Antibody Fv variants against ribosomal protein eL14

The target is large ribosomal subunit protein eL14 from Methanococcus maripaludis: MAAIEVGRVCIKTLGREAGNTCVIVEVLDKNFVVIDGSVKRRRCNLKHVEPTDKKVDLEKAASTEEVKLALDAAGLL

The starting Fv, with heavy (H:) and light (L:) chains each numbered sequentially: VH: QVQLVQSGAEVKKPGASVKVSCKASGYTFTNYYIHWVRQAPGQGLEWMGRIDADNGATKYAPRLQDRVTMTRDTSTSTVYMELSSLRSEDTAVYYCARSIVYFDSLDYWGQGTTVTVSS VL: DVVMTQSPLSLPVTLGQPASISCKSSQSLLDDDGENYLNWFQQRPGQSPRRLIYEAPYRSSGVPDRFSGSGSGTDFTLKISRVEAEDVGVYYCMQHFHDPQTFGQGTRLEIK

This is the structural model for those sequences.
Amino acid sequence: MAAIEVGRVCIKTLGREAGNTCVIVEVLDKNFVVIDGSVKRRRCNLKHVEPTDKKVDLEKAASTEEVKLALDAAGLL
Amino acid sequence: QVQLVQSGAEVKKPGASVKVSCKASGYTFTNYYIHWVRQAPGQGLEWMGRIDADNGATKYAPRLQDRVTMTRDTSTSTVYMELSSLRSEDTAVYYCARSIVYFDSLDYWGQGTTVTVSS
Amino acid sequence: DVVMTQSPLSLPVTLGQPASISCKSSQSLLDDDGENYLNWFQQRPGQSPRRLIYEAPYRSSGVPDRFSGSGSGTDFTLKISRVEAEDVGVYYCMQHFHDPQTFGQGTRLEIK
């Protein structure tokens, strides 16, 4: 149901930023993505995020500012 | 498919410089780093440095930073590694390898370039 | 520089038997998300290195499942469940958490 793709809204489940809302900004391989949002932009193991049903519209090269604007517009910040 | 093709073998005298090329194909060149790793005969691997193919930014191994220069040409998808003031201990096979910007994966390697430094 | 220490340095193995290679780092390779910045490479005779395992346990595409990686922090292991003739070569671990990236000395795997 919740596809792993650019724009997928997730909750970080592990580490210092656990519980924070993030979005996938790039899919690197079957194990890793790049996340941004209420977390610092970084690579992240897919096991450490929980994908939600929500998605925002983003281009692959979206900046942190663009990500935060999209999340804010969706009421997720 | 990803390919890194390196220039041919070089024979140099001590004190000279060598410039090895690494031509990338099969992927978006500017999205990746290119690393250089060398291997002296019968020895292990030594990381020399890397270059960001997008902006040309470099990071070099401290032991080599005074003698190594890496550059790239985005129009030909080619990285160059130049090592100056050559010594006999610089005799090695020199490899290029790529990584994504987010971690040093070194997922694909060139075929290697033999550089022999002899008097 | 972070020192990566492999053992054994020479590993003769009977075909079909398991092999195990240790890699110890002088500093932790574990980030604040619990990910380890440790890769394993295989270099067959006369060939370029090939990445086998990345970030401790993850197999690269096309690598047979008889290769597995494990470990965390400073202690890492590469295992081959059943050694085949094509596995002959030198195996290197590499850390990429601390600057500069550094390799282990290599472990030569041979068929006895």
């Amino acid at each position: 149901m919740a596809a792993i793709e650019v724009g997928r809204v997730c909750i970080k489940t592990l580490g210092r930023e656990a519980g924070n809302t993030c979005v996938i900004v790039e899919v690197l391989d079957k194990n890793f993505v790049v996340i941004d949002g209420s977390v610092k932009r970084r690579r992240c193991n897919l096991k450490h995020v929980e994908p939600t049903d929500k998605k925002v519209d983003l281009e692959k090269a979206a900046s942190t500012e663009e990500v935060k604007l999209a999340l804010d517009a969706a009421g997720l910040l | 498919q990803v390919q890194l093709v390196q220039s041919g073998a070089e024979v140099k005298k001590p004190g000279a410089s060598v410039k090895v090329s690494c031509k990338a194909s099969g992927y978006t060149f500017t999205n990746y780093y290119i690393h250089w790793v060398r291997q002296a005969p019968g020895q292990g691997l030594e990381w020399m440095g890397r270059i960001d193919a997008d902006n040309g930014a470099t990071k070099y191994a401290p032991r080599l930073q005074d003698r190594v220069t890496m550059t790239r040409d985005t129009s030909t998808s080619t990285v160059y590694m130049e090592l100056s003031s050559l010594r006999s201990e610089d005799t090695a096979v020199y490899y290029c390898a790529r990584s994504i910007v987010y971690f040093d994966s070194l997922d694909y390697w060139g075929q290697g370039t033999t550089v022999t430094v002899s008097s | 520089d972070v020192v990566m220490t492999q053992s054994p340095l020479s590993l003769p193995v009977t075909l079909g038997q398991p092999a195990s290679i240790s890699c110890k780092s002088s500093q932790s390779l574990l980030d604040d998300d619990g990910e380890n910045y440790l890769n394993w490479f295989q270099q067959r005779p006369g060939q370029s290195p090939r990445r086998l395992i990345y970030e401790a346990p993850y197999r690269s595409s096309g690598v047979p499942d008889r290769f597995s990686g494990s470990g965390s922090g400073t202690d890492f292991t590469l295992k081959i469940s059943r050694v085949e003739a094509e596995d002959v070569g030198v195996y290197y671990c590499m850390q990429h958490f601390h600057d500069p990236q550094t390799f282990g000395q290599g472990t030569r795997l041979e068929i006895k």

All structures and binding effects here are computed rather than measured, and may be mistaken.

Design 1 combines H:F103L and L:D33E. Our calculations indicate that the pair is about neutral toward complex formation. In CDR-H3, H:Phe103 rests against target Arg43, and the leucine also reaches Leu28 and Phe32 (unprefixed residues are always the target's). In CDR-L1, either acid forms salt bridges with Lys12 and Arg42. H:Tyr102 gains contact with Arg42, but packing of H:Ile100 on Leu28 and of L:Glu55 on Arg43 is lost, so the changes may cancel. The starting Fv remains the parent.

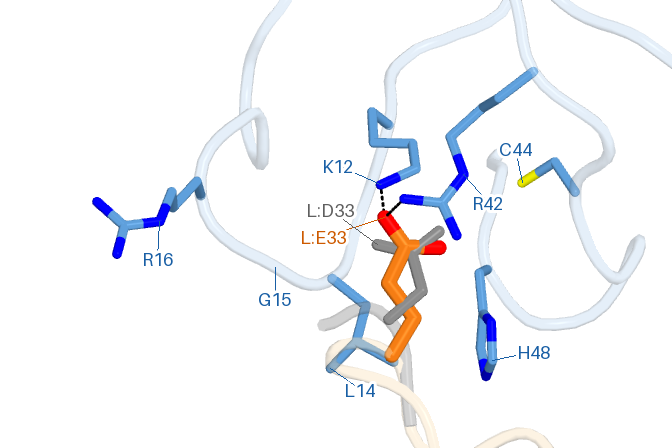
L:D33E near target Lys12, Arg16 and Arg42, with the old side chain gray, the new one orange and target residues blue. Here and below, any dashes link polar atoms that lie close in one sampled model; the text counts only contacts that most of the models share.

Design 2 carries L:D33E alone, which is expected to leave affinity essentially intact. The longer acid keeps the bridges to Lys12 and Arg42 but no longer packs against Arg42. L:Asp32 loses its own bridge to Arg42, and L:Glu55 its packing on Arg43. Charge seems to matter more here than length. The parent is unchanged.

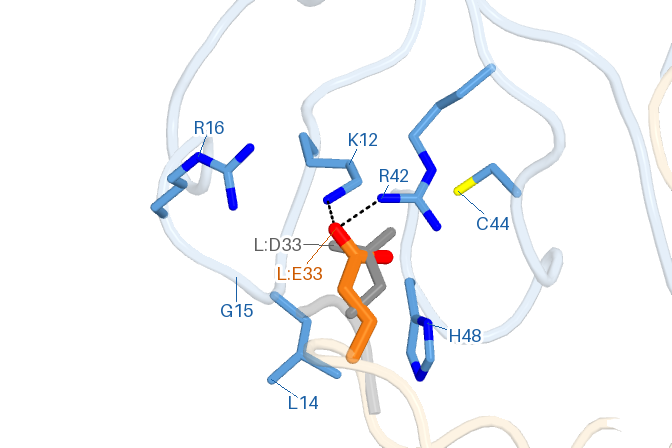
L:D33E beside target Lys12, Arg16, Arg42 and His48.

Design 3 pairs H:Y102A with L:Y58K. Per the model, they probably impair recognition severely. In the parent, H:Tyr102 lies against Val34, while L:Tyr58 of CDR-L2 covers Asn31 and Phe32 and hydrogen-bonds to Asn45 and Lys47. Alanine removes a ring, and lysine puts positive charge near Lys47. The variant cannot be placed reliably, and either mutation could be responsible. Neither is kept.

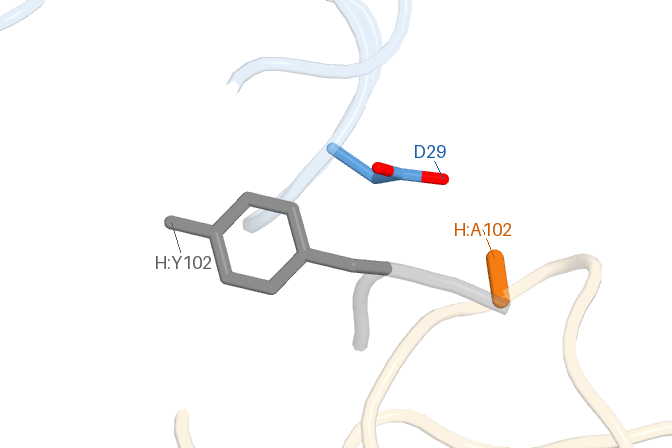
H:Y102A with target Asp29, the old binder overlaid on the new pose.

Design 4 makes H:I100Q and L:D33E. Our calculations indicate that they slightly favor complex formation. H:Gln100 in CDR-H3 sits against Leu28 as the isoleucine does, and L:Glu33 preserves the bridges to Lys12 and Arg42. The neutral result for L:D33E alone points toward the glutamine, though these contacts do not explain the gain. This design becomes the parent.

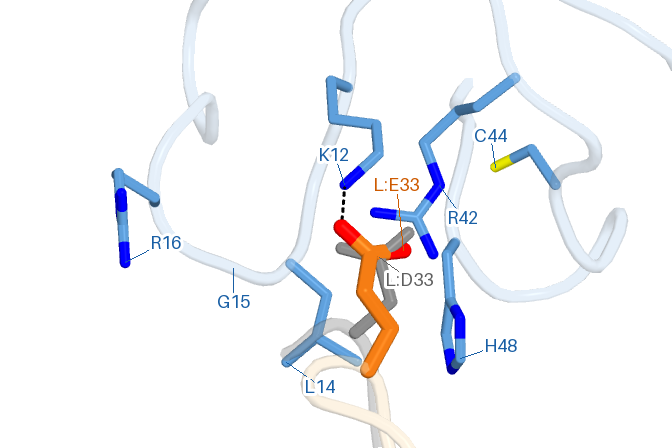
L:D33E among target Lys12, Leu14, Arg16 and Arg42.

Design 5 introduces H:Y33H and the reversion L:E33D, which together are expected to leave affinity about the same. Neither tyrosine nor histidine at this CDR-H1 position touches the target steadily, and L:Asp33 retains the glutamate's partners. New hydrogen bonds link H:Gln100 to the Leu28 backbone and L:Glu35 to His48, and H:Phe103 meets Phe32, all without evident benefit. The parent stays.

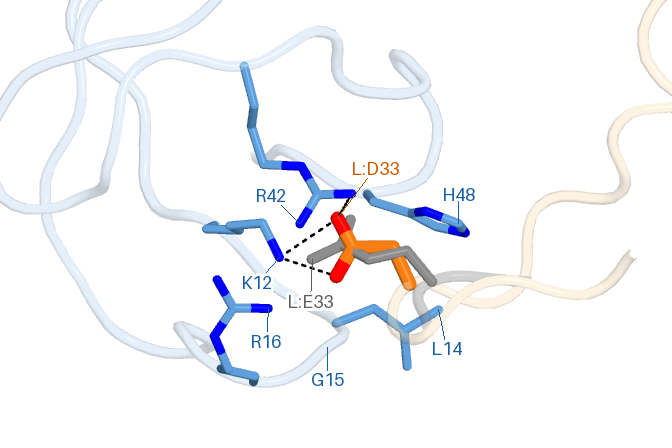
L:E33D near target Lys12, Arg42 and His48.

Design 6 is L:E35D. Per the model, it probably leaves recognition intact. L:Glu35 in CDR-L1 packs against Phe32 and Asn45 and hydrogen-bonds to the latter, whereas the shorter aspartate only grazes this patch. L:Asp32 also loses its bridge to Arg42. Possibly in compensation, L:Glu33 gains a salt bridge to Arg16 and a backbone hydrogen bond to His48. The mutation is not carried forward.

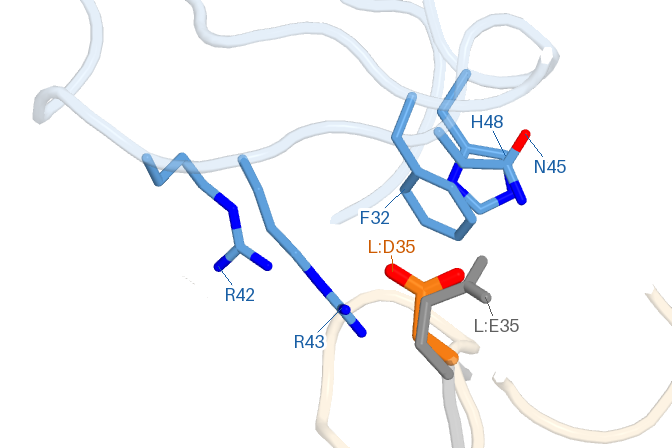
L:E35D with target Phe32, Asn45 and His48.

Design 7 makes L:Y58N, which is expected to lower affinity. The asparagine still touches Asn31 but gives up the tyrosine's packing on Phe32 and its hydrogen bond to Asn45. A small amide apparently cannot span a site that a ring tipped with a hydroxyl can. H:Gln100 gains the bond to the Leu28 backbone, which does not offset the loss, and the parent is retained.

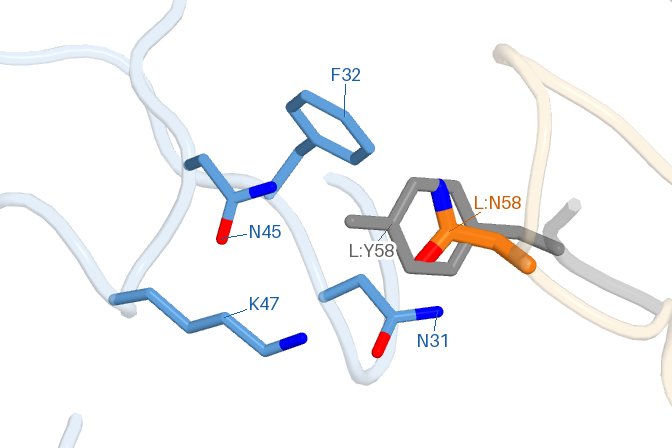
L:Y58N beside target Asn31, Phe32, Asn45 and Lys47.

Design 8 combines L:Y54R and L:Y58L. Our calculations indicate that they strongly disfavor complex formation. The framework residue L:Tyr54 hydrogen-bonds to Asp29 and Asn31 and lies against Asp29 and Phe32, so both of the replaced rings normally bear on Phe32. Arginine could in principle pair with Asp29, but no dependable pose emerges. Loss of aromatic packing is a plausible cause, although the two effects cannot be separated. Both mutations are dropped.

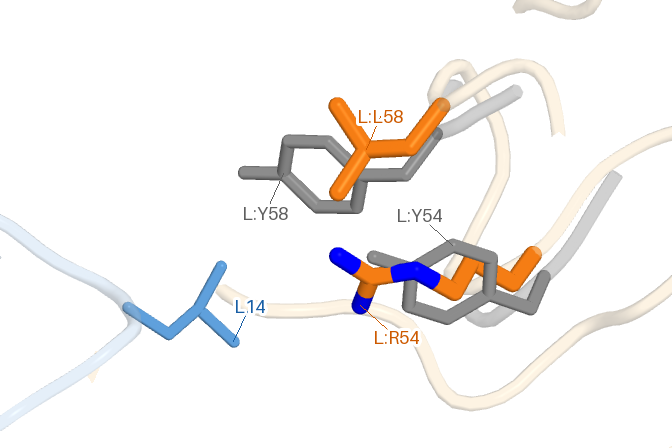
L:Y54R and L:Y58L with target Leu14, the old binder overlaid on the new pose.

Design 9 carries H:Y102E and H:F103E, which are expected to lower affinity sharply. In the parent, H:Tyr102 contacts Leu28, Val34 and Arg41, and H:Phe103 contacts Leu28 and Arg43. The variant's placement is too uncertain to assign contacts. Despite the nearby arginines, adjacent carboxylates probably make a poor cover for the nonpolar Leu28 and Val34. The parent stands.

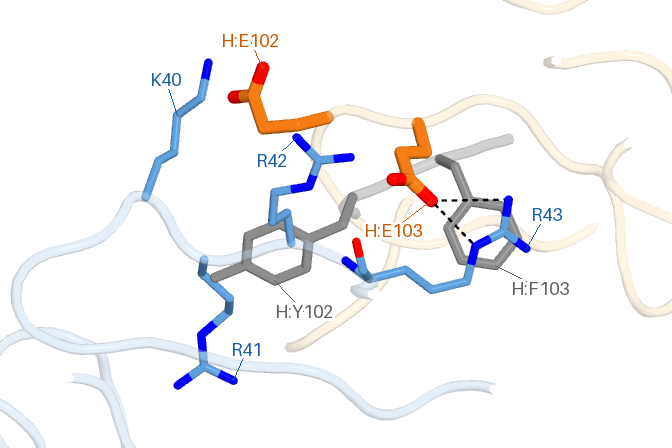
H:Y102E and H:F103E with target Lys40 through Arg43, the old binder overlaid on the new pose.

Design 10 pairs H:Y102L with L:Y58D. Per the model, recognition probably suffers greatly. Leucine remains hydrophobic but has less reach across Leu28, Val34 and Arg41, and aspartate offers no ring to Asn31 and Phe32. With no trustworthy pose, these explanations are tentative, though design 7 suggests that losing L:Tyr58 contributes. Neither mutation is kept.

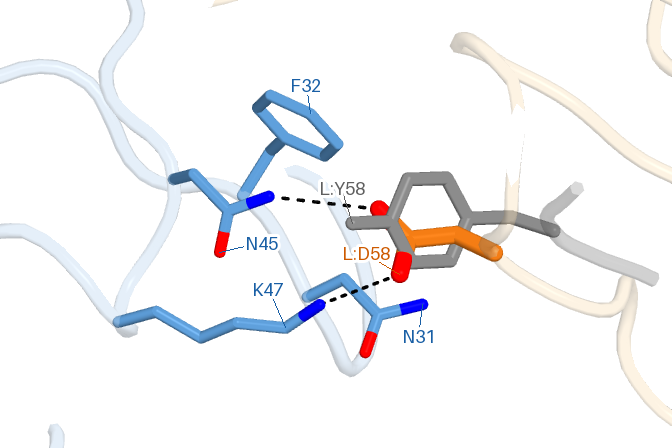
L:Y58D near target Asn31, Phe32, Asn45 and Lys47.

Design 11 is H:F103L alone. Our calculations indicate that it favors complex formation. Leucine keeps the contacts with Leu28 and Arg43 and adds Phe32, while H:Tyr102 reaches Arg42 and H:Gln100 hydrogen-bonds to the Leu28 backbone. The smaller side chain may let the loop settle more closely. This sequence differs from design 1 only in having H:Gln100, so the benefit appears to depend on that neighbor. It becomes the parent.

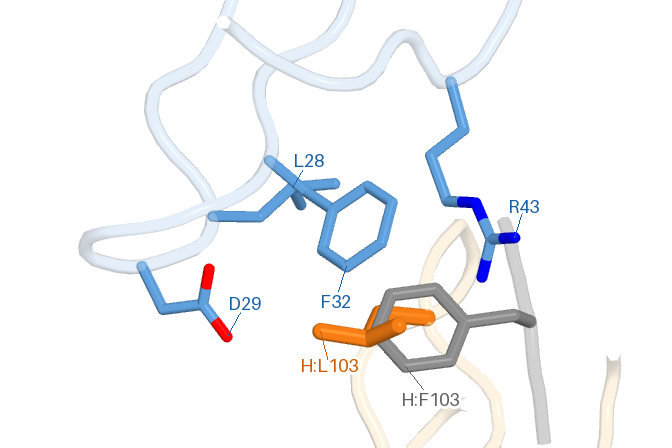
H:F103L among target Leu28, Asp29, Phe32 and Arg43.

Design 12 repeats L:E35D on the new parent, where it is expected to leave affinity intact. The aspartate holds the hydrogen bond to Asn45 but loses the packing on Phe32 and Asn45. L:Glu33 again gains a backbone bond to His48, while H:Leu103 slips off Leu28. Either acid seems acceptable, and the parent keeps glutamate.

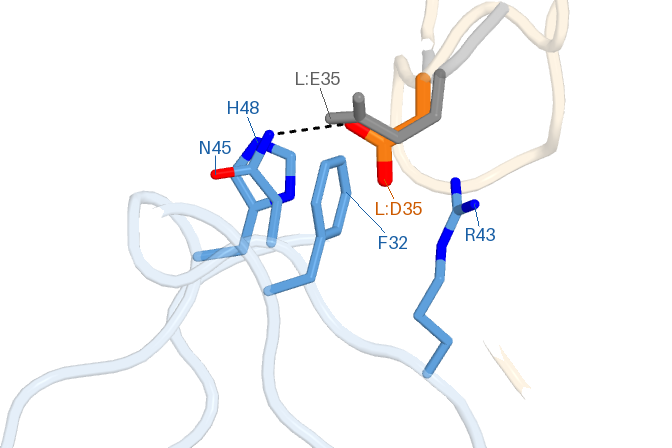
L:E35D beside target Phe32, Arg43, Asn45 and His48.

Design 13 makes L:Y37D in CDR-L1. Per the model, recognition is probably little changed. The tyrosine's packing and hydrogen bond with Arg43 give way to a salt bridge, and L:Asp31 also pairs with that arginine. However, H:Tyr102 loses contact with Leu28 and Arg43, and H:Leu103 with Leu28. Added charge pairing may simply balance the lost packing. The tyrosine stays.

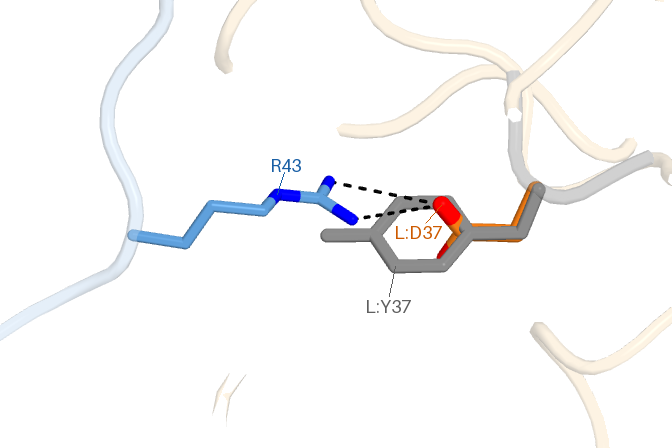
L:Y37D next to target Arg43.

Design 14 combines H:N31D and H:D104E. Our calculations indicate that the pair favors complex formation. H:Asn31 in CDR-H1 only brushes Lys60, whereas the similarly sized but charged aspartate forms a salt bridge with it. Neither H:Asp104 nor H:Glu104 in CDR-H3 makes a lasting target contact, and elsewhere L:Glu55 gains packing on Arg43. The new bridge is the most direct explanation, but neither mutation is tested alone. Both pass into the parent.

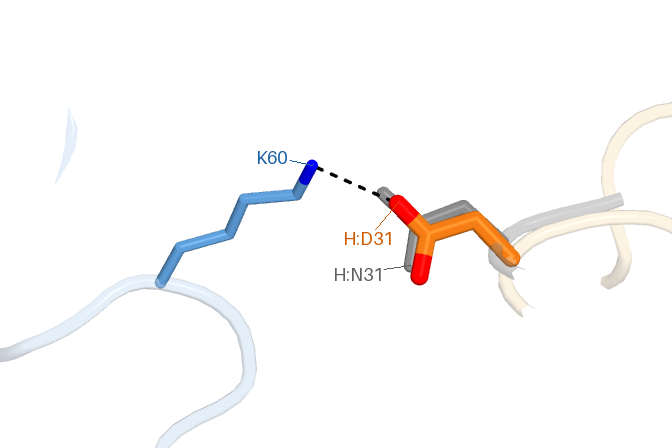
H:N31D next to target Lys60.

Design 15 is H:Y102E, which is expected to lower affinity. The tyrosine spreads over Leu28, Val34, Arg41, Arg42 and Arg43. Glutamate keeps only Leu28 and Val34, forming no salt bridge with the arginines, and L:Tyr37 loses its hydrogen bond to Arg43. This position seems to need a broad ring more than an opposite charge. The mutation is not kept.

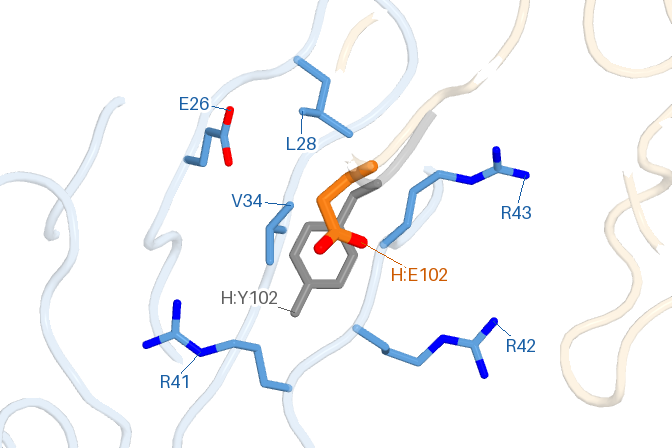
H:Y102E among target Leu28, Val34, Arg41, Arg42 and Arg43.

The best overall is design 14, which carries H:N31D, H:I100Q, H:F103L, H:D104E and L:D33E and is predicted to bind far better than the starting Fv: VH: QVQLVQSGAEVKKPGASVKVSCKASGYTFTDYYIHWVRQAPGQGLEWMGRIDADNGATKYAPRLQDRVTMTRDTSTSTVYMELSSLRSEDTAVYYCARSQVYLESLDYWGQGTTVTVSS VL: DVVMTQSPLSLPVTLGQPASISCKSSQSLLDDEGENYLNWFQQRPGQSPRRLIYEAPYRSSGVPDRFSGSGSGTDFTLKISRVEAEDVGVYYCMQHFHDPQTFGQGTRLEIK

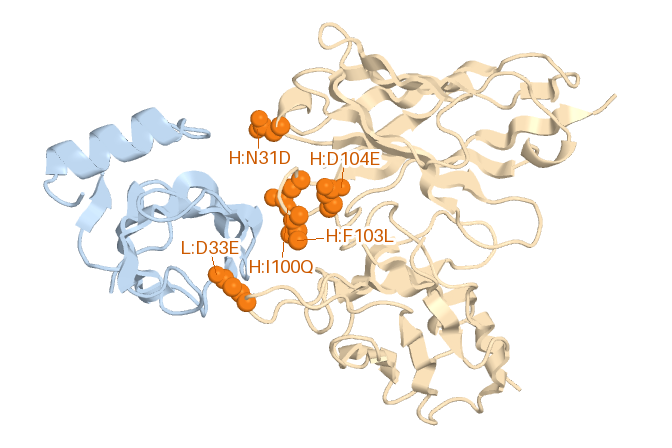
The final complex, with the target pale blue, the binder pale orange and side chains that differ from the start as orange spheres.

The predictions favor a binder that covers the strand surface around Leu28, Phe32 and Val34 with mostly uncharged side chains. H:Tyr102 and L:Tyr58 have the clearest support, since a single substitution at either lowers predicted affinity. L:Tyr54 also packs and hydrogen-bonds here, though it is changed only in a pair. Leucine is preferred to phenylalanine at H:103 when H:100 is glutamine, whose amide can reach the Leu28 backbone.

Around this core, the predictions favor acids facing the target's basic residues: L:Asp31, L:Asp32 and L:Glu33 at Arg42, L:Glu33 also at Lys12, L:Glu55 at Arg43 and probably H:Asp31 at Lys60. Aspartate and glutamate serve about equally at L:33 and L:35, as do tyrosine and aspartate at L:37. The changes to avoid are those that trade the central tyrosines for small, aliphatic or charged residues, especially two aromatic residues at once, even where a nearby target charge seems to invite a salt bridge.